Client: How does a nanobody grip a site that combines exposed strand backbone, which needs hydrogen bonds, with a greasy patch on a helix? The target is a phosphotransferase system HPr family protein from Spirochaetota.

Target sequence: MVNRELTVCNRAGIHARPAANIVKLANKFKSELFLEKETMKINGKSIMGIITLGATYQSKINMICEGPDEQEMADAIQNLFKNRFEE

Starting nanobody: ELQLVESGGGLVQAGGSLTVSCAASGRTTSITVMGWSRQAPGKERELVAGIILGRFIKYADSVKGRFTISRDNAKNTLYLQMNSLKPEDTAMYYCAASEVFYGDPLIVKNYDYWGQGTQVTVSG

Computed backbone of the complex, before any changes:
Amino acid sequence: MVNRELTVCNRAGIHARPAANIVKLANKFKSELFLEKETMKINGKSIMGIITLGATYQSKINMICEGPDEQEMADAIQNLFKNRFEE
Amino acid sequence: ELQLVESGGGLVQAGGSLTVSCAASGRTTSITVMGWSRQAPGKERELVAGIILGRFIKYADSVKGRFTISRDNAKNTLYLQMNSLKPEDTAMYYCAASEVFYGDPLIVKNYDYWGQGTQVTVSG
């Protein structure tokens, strides 16, 4: 299990387009992805789940990756957040 | 451990109203989503309403406009207010909860915790 804190770096926050990019990237990996903000934990391979977090600019989100490629998934998703959800 | 206990079921005439309740205890702060399901005799369990706490509510088409799901966070209690009841609403009503929102609150397998149910019978 890999657990890391992420920061939302784009000013618009996590709306439908960033959520779709997260899901597209996460689906390249076999591991499960969960995102957690405050007390809410969601499936990171679900666009609706991610949008439901309501994550805004500079929000802190806990990333949890569980599976055979969990480290690679964590690195890829963390880079996506750092790059403001740009490929 | 998270426990769910339903109450408030009973017999009601068609066109009537009834509210069922679900008391949650234990690790209630870890709950992300709650829902109400029902199972009529000879039918599969189906979700009729789900609530993602602090975000949104979703209803099955069969109950939309007639049923209202709500939660009292201070009491850790989930409610289902059922109006304009029909005989086809007769079922055992079950409270459900999950610590993770998997994307659709109306899917039975997305819930890990279930209560024992409360019977709602709509006559006439």

Consultant: It has to serve both chemistries. In the binder's CDR3 loop, Phe101 pairs its backbone with target Lys41 and Asn43 and rests against Ile42, Met48, Gly49 and Thr52. Binder Val100 and Tyr102 flank it. From CDR2, Arg55 and Phe56 reach the helix, while Thr32 in CDR1 hydrogen-bonds to the backbone of target Lys41. Numbering is sequential along each chain. All structures and binding outcomes here are computed, not measured.

Client: What does changing binder valine 33 to aspartate, in CDR1, do?

Consultant: It is expected to enhance affinity, and it is kept. Neither residue holds a steady target contact, but the pose shifts. Binder Leu53 settles against target Met48 and Thr52, and binder Tyr102 against Phe34. Binder Arg55 loses its Met40 contact and its hydrogen bond to Thr52, but escapes the like charge of target Lys37. The benefit is probably indirect.

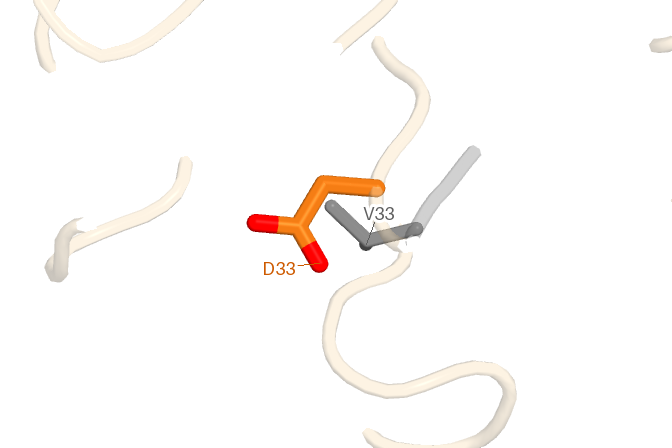
Valine 33 to aspartate, with the old side chain gray and the new one orange; target residues, blue in close-ups, are too distant to appear. Each close-up shows one of several predicted models, with close polar atoms joined by dashes; the text follows the consensus of the predictions, so the two can differ.

Client: What about valine 100 to alanine, phenylalanine 101 to serine and tyrosine 102 to leucine together?

Consultant: That is a far poorer predicted binder than the best design so far. The original trio covers target Phe34, Lys41, Ile42 and Gly49, and the variant has no reliable pose. Smaller side chains probably give up too much nonpolar contact, though no single replacement can be blamed.

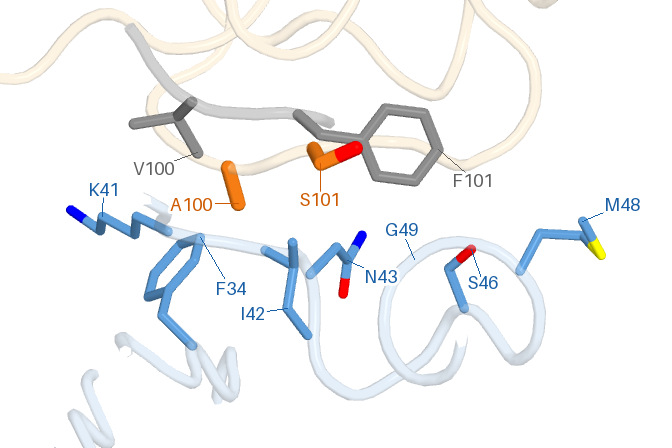
Phenylalanine 101 to serine and valine 100 to alanine, with target residues including Phe34, Ile42 and Gly49.

Client: And tyrosine 102 to histidine alone?

Consultant: By the model, it is much less likely to bind. Tyrosine lies against target Phe34 while its backbone hydrogen-bonds to Asn43. With histidine, no convincing placement emerges. The smaller, more polar ring may be a poor partner for phenylalanine.

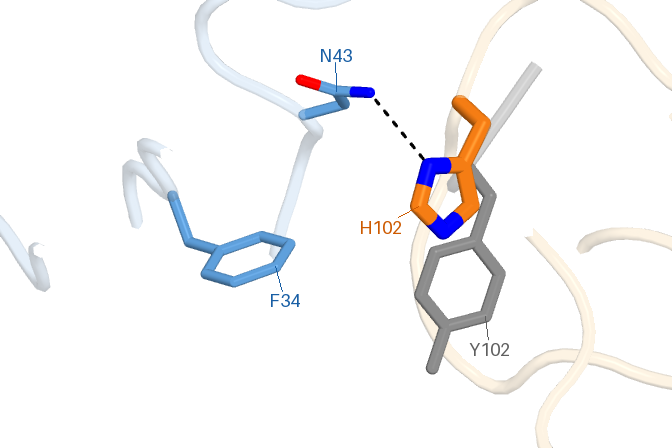
Tyrosine 102 to histidine, beside target Phe34 and Asn43.

Client: Suppose we pair arginine 55 to histidine with valine 100 to asparagine.

Consultant: The pair is expected to reduce affinity sharply. Binder Arg55 only grazes target Thr52, whereas Val100 sits against target Phe34 and Lys41. The variant cannot be placed reliably. A polar amide in that greasy spot is a plausible cause, but this round doesn't separate the replacements.

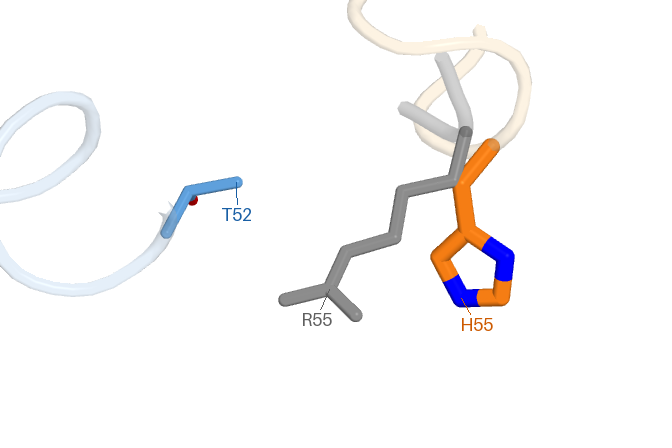
Arginine 55 to histidine near target Thr52, with the variant overlaid on the earlier pose.

Client: How do isoleucine 52 to valine, in CDR2, and glutamate 99 to arginine, in CDR3, fare?

Consultant: They give a better predicted binder, and both carry forward. Binder Ile52 brushes target Met48, while valine has no lasting contact. Position 99 only skims target Lys41 with either charge. These contacts don't explain the gain.

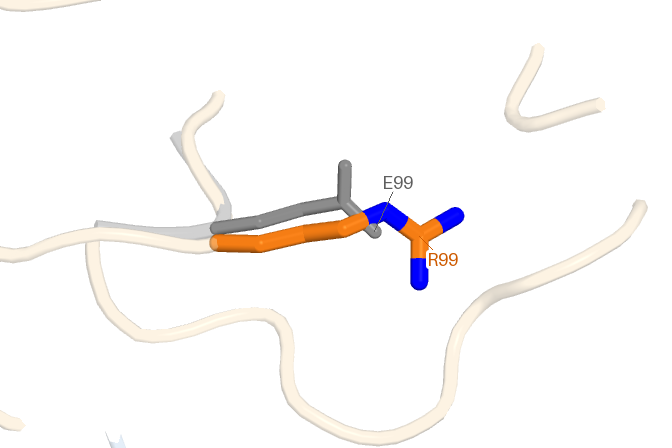
Glutamate 99 to arginine, with no target residue near enough to draw.

Client: On that background, what of phenylalanine 101 to tryptophan with tyrosine 102 to aspartate?

Consultant: This is expected to be a much weaker binder. Binder Phe101 fits against target Ile42 and Gly49, and Tyr102 against Phe34, but the variant lacks a dependable pose. Tryptophan may be too bulky, or aspartate may put a charge where a ring is needed, or both.

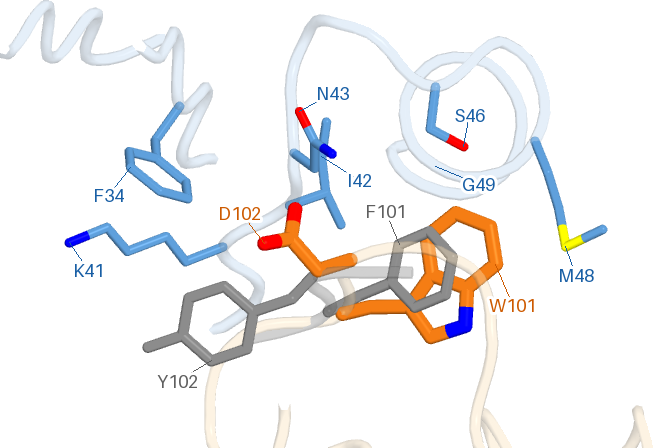
Phenylalanine 101 to tryptophan and tyrosine 102 to aspartate, overlaid on the earlier pose near target Phe34, Ile42 and Gly49.

Client: What does tyrosine 102 to histidine do now that the binder has Val52 and Arg99?

Consultant: It is again a far poorer predicted binder. Tyrosine still meets target Phe34 and Asn43, and histidine again leaves the placement uncertain. The replacements elsewhere apparently don't compensate.

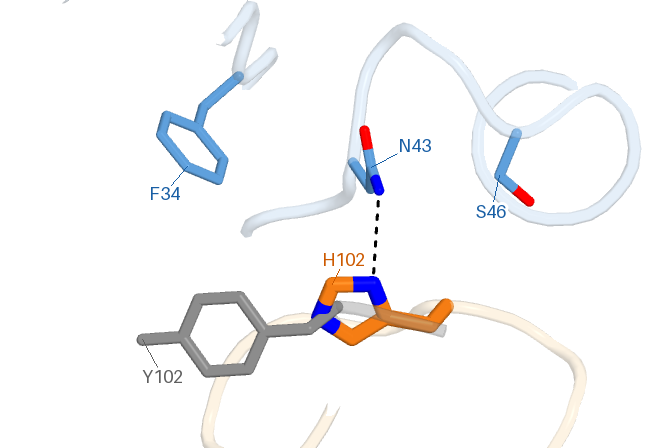
Tyrosine 102 to histidine, with target Phe34, Asn43 and Ser46.

Client: And phenylalanine 56 to leucine, in CDR2?

Consultant: That is expected to reduce affinity greatly. The ring leans on target Met48, and the leucine variant has no trustworthy pose. Methionine often associates well with aromatic faces, so being hydrophobic may not be enough here.

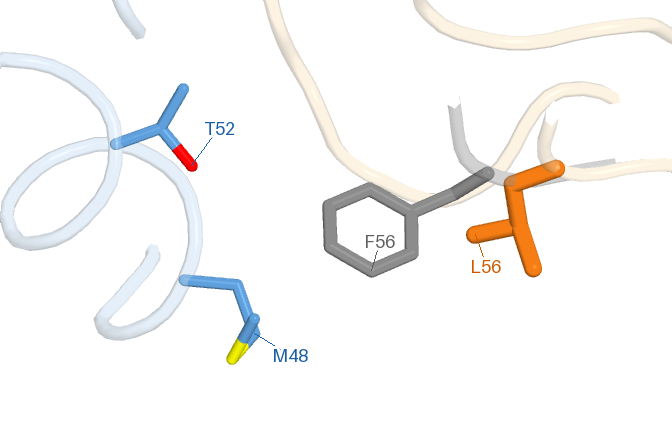
Phenylalanine 56 to leucine, near target Met48 and Thr52.

Client: What happens with leucine 53 to phenylalanine in the same loop?

Consultant: The design becomes far less likely to bind, by the model. Leucine nestles against target Met48, Gly49 and Thr52, while phenylalanine yields no clear arrangement. Glycine lets a partner come very close to the helix, and a larger, rigid ring may not fit there.

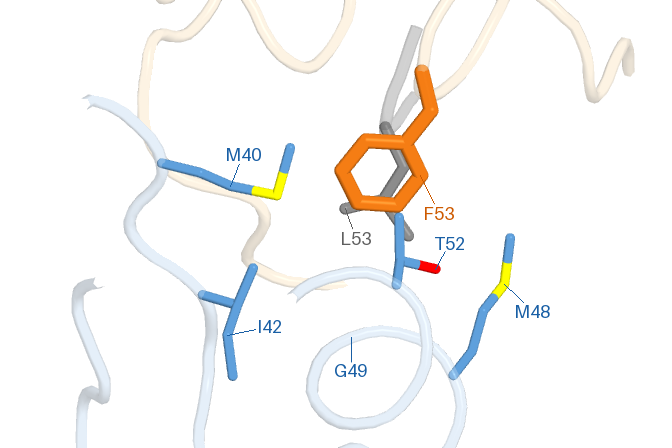
Leucine 53 to phenylalanine, with target residues including Met48, Gly49 and Thr52.

Client: How about phenylalanine 56 to valine?

Consultant: A much weaker binder is expected. The ring's contact with target Met48 gives way to an unresolved pose. Valine, like leucine, is smaller and not aromatic, which suggests that reach or ring surface matters.

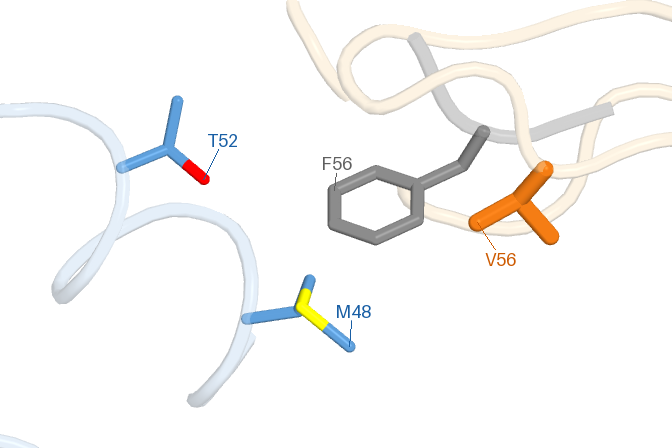
Phenylalanine 56 to valine, near target Met48 and Thr52.

Client: Take leucine 53 to tyrosine together with arginine 55 to histidine.

Consultant: The result is a far poorer predicted binder. Beforehand, leucine fits against the target helix and arginine just reaches Thr52; afterwards, no pose is reliable. Crowding at binder position 53 would agree with the phenylalanine round, although histidine may contribute.

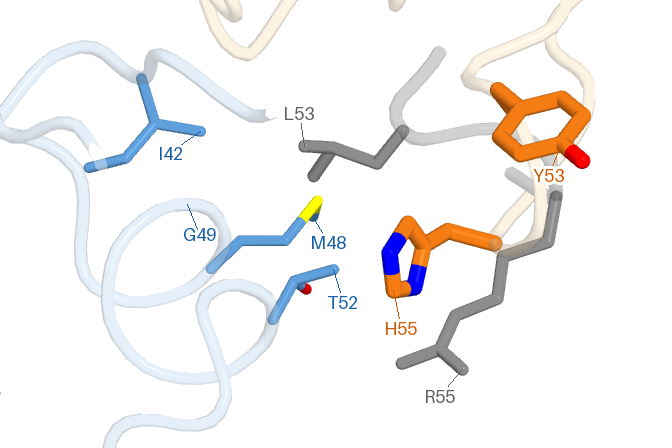
Leucine 53 to tyrosine and arginine 55 to histidine, overlaid on the earlier pose by target Ile42, Met48, Gly49 and Thr52.

Client: What does valine 100 to glutamate do?

Consultant: It is expected to reduce affinity severely. Valine touches target Phe34 and Lys41, and the glutamate variant finds no credible placement. A nearby lysine doesn't guarantee a salt bridge. This spot probably needs a compact nonpolar group, since shielding a carboxylate from water is costly.

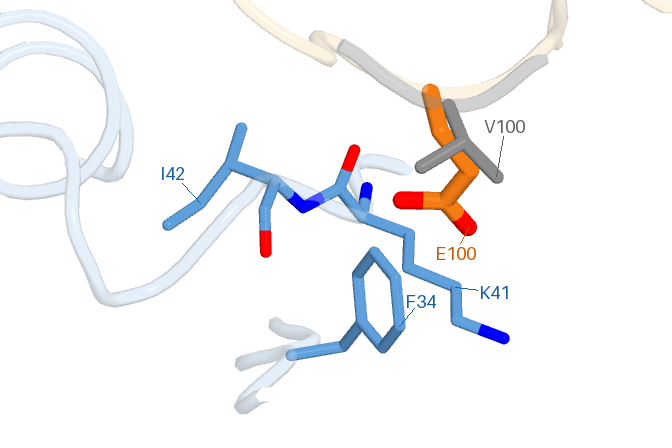
Valine 100 to glutamate, overlaid on the earlier pose beside target Phe34, Lys41 and Ile42.

Client: And arginine 99 to lysine?

Consultant: Predicted affinity is essentially unchanged, so arginine stays. Both side chains are positive and make only glancing contact with target Lys41, which may be why the swap matters little.

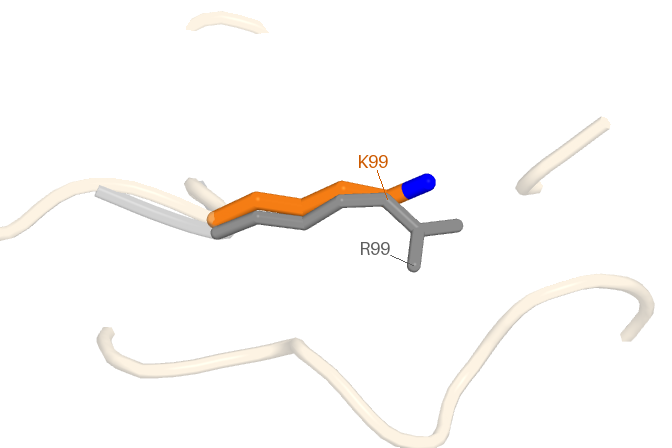
Arginine 99 to lysine, with no target residue within drawing range.

Client: What about arginine 55 to aspartate?

Consultant: It is less likely to bind, by the model, though the drop is milder than the earlier losses. Arginine lightly touches target Thr52, and aspartate makes no steady contact. Lost reach or reversed charge could matter, but so faint a contact explains little.

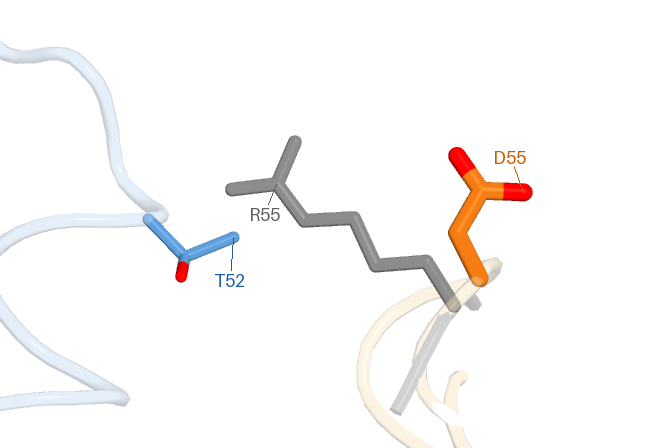
Arginine 55 to aspartate, near target Thr52.

Client: How do methionine 34 to valine, phenylalanine 101 to tyrosine and proline 105 to glycine do together?

Consultant: They are expected to enhance affinity, and all three join the best design so far. Binder Tyr101 keeps the backbone pairing with target Lys41 and Asn43 and the fit against Ile42 and Gly49. Binder positions 34, in CDR1, and 105, in CDR3, have no steady target contact before or after. The contacts don't reveal which replacement helps.

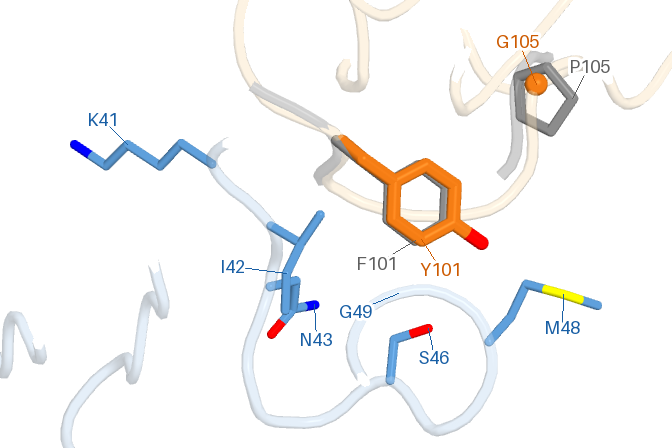
Phenylalanine 101 to tyrosine and proline 105 to glycine, with target residues including Lys41, Ile42, Asn43 and Gly49.

Client: With those in place, what does tyrosine 102 to histidine give?

Consultant: It is expected to be a much weaker binder. This time histidine keeps both the contact with target Phe34 and the backbone hydrogen bond to Asn43, so the contacts alone don't explain the loss. Tyrosine's larger ring may simply cover Phe34 better.

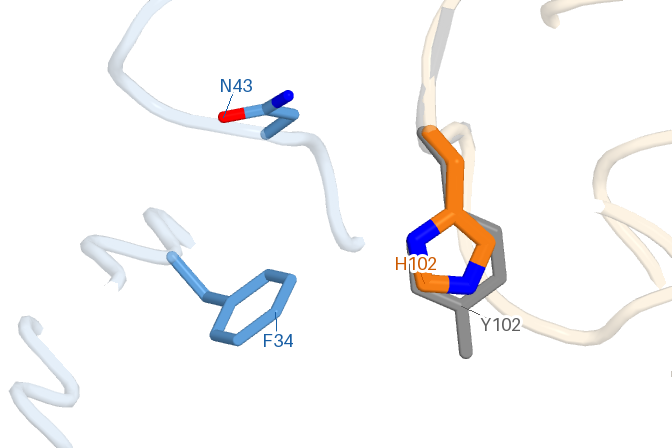
Tyrosine 102 to histidine, shown with target Phe34 and Asn43.

Client: Which design comes out on top?

Consultant: The one carrying Asp33, Val34, Val52, Arg99, Tyr101 and Gly105. It is a far better predicted binder than the start, although confidence in its modelled interface is only moderate.

Its sequence: ELQLVESGGGLVQAGGSLTVSCAASGRTTSITDVGWSRQAPGKERELVAGIVLGRFIKYADSVKGRFTISRDNAKNTLYLQMNSLKPEDTAMYYCAASRVYYGDGLIVKNYDYWGQGTQVTVSG

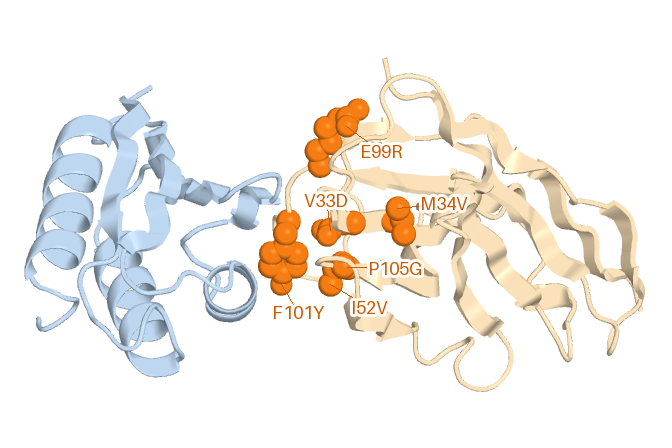
The whole final complex, with the target pale blue, the binder pale orange and side chains that differ from the start as orange spheres.

Client: So what does this target want from a binder?

Consultant: The predictions favor an interface carried by binder positions 53, 100, 101 and 102. Leucine suits 53, against the target helix at Met48, Gly49 and Thr52. Compact, nonpolar valine suits 100, against target Phe34 and Lys41. Position 101 takes phenylalanine or tyrosine, with its backbone paired to target Lys41 and Asn43, and 102 favors tyrosine against target Phe34.

They also favor keeping binder Phe56, although it isn't among the final design's main contacts, and Asp33, which seems to act through the pose. They disfavor aromatic rings at binder position 53, aspartate at 55, smaller aliphatic side chains at 56, histidine at 102, and a negative charge, or perhaps any polar group, at 100.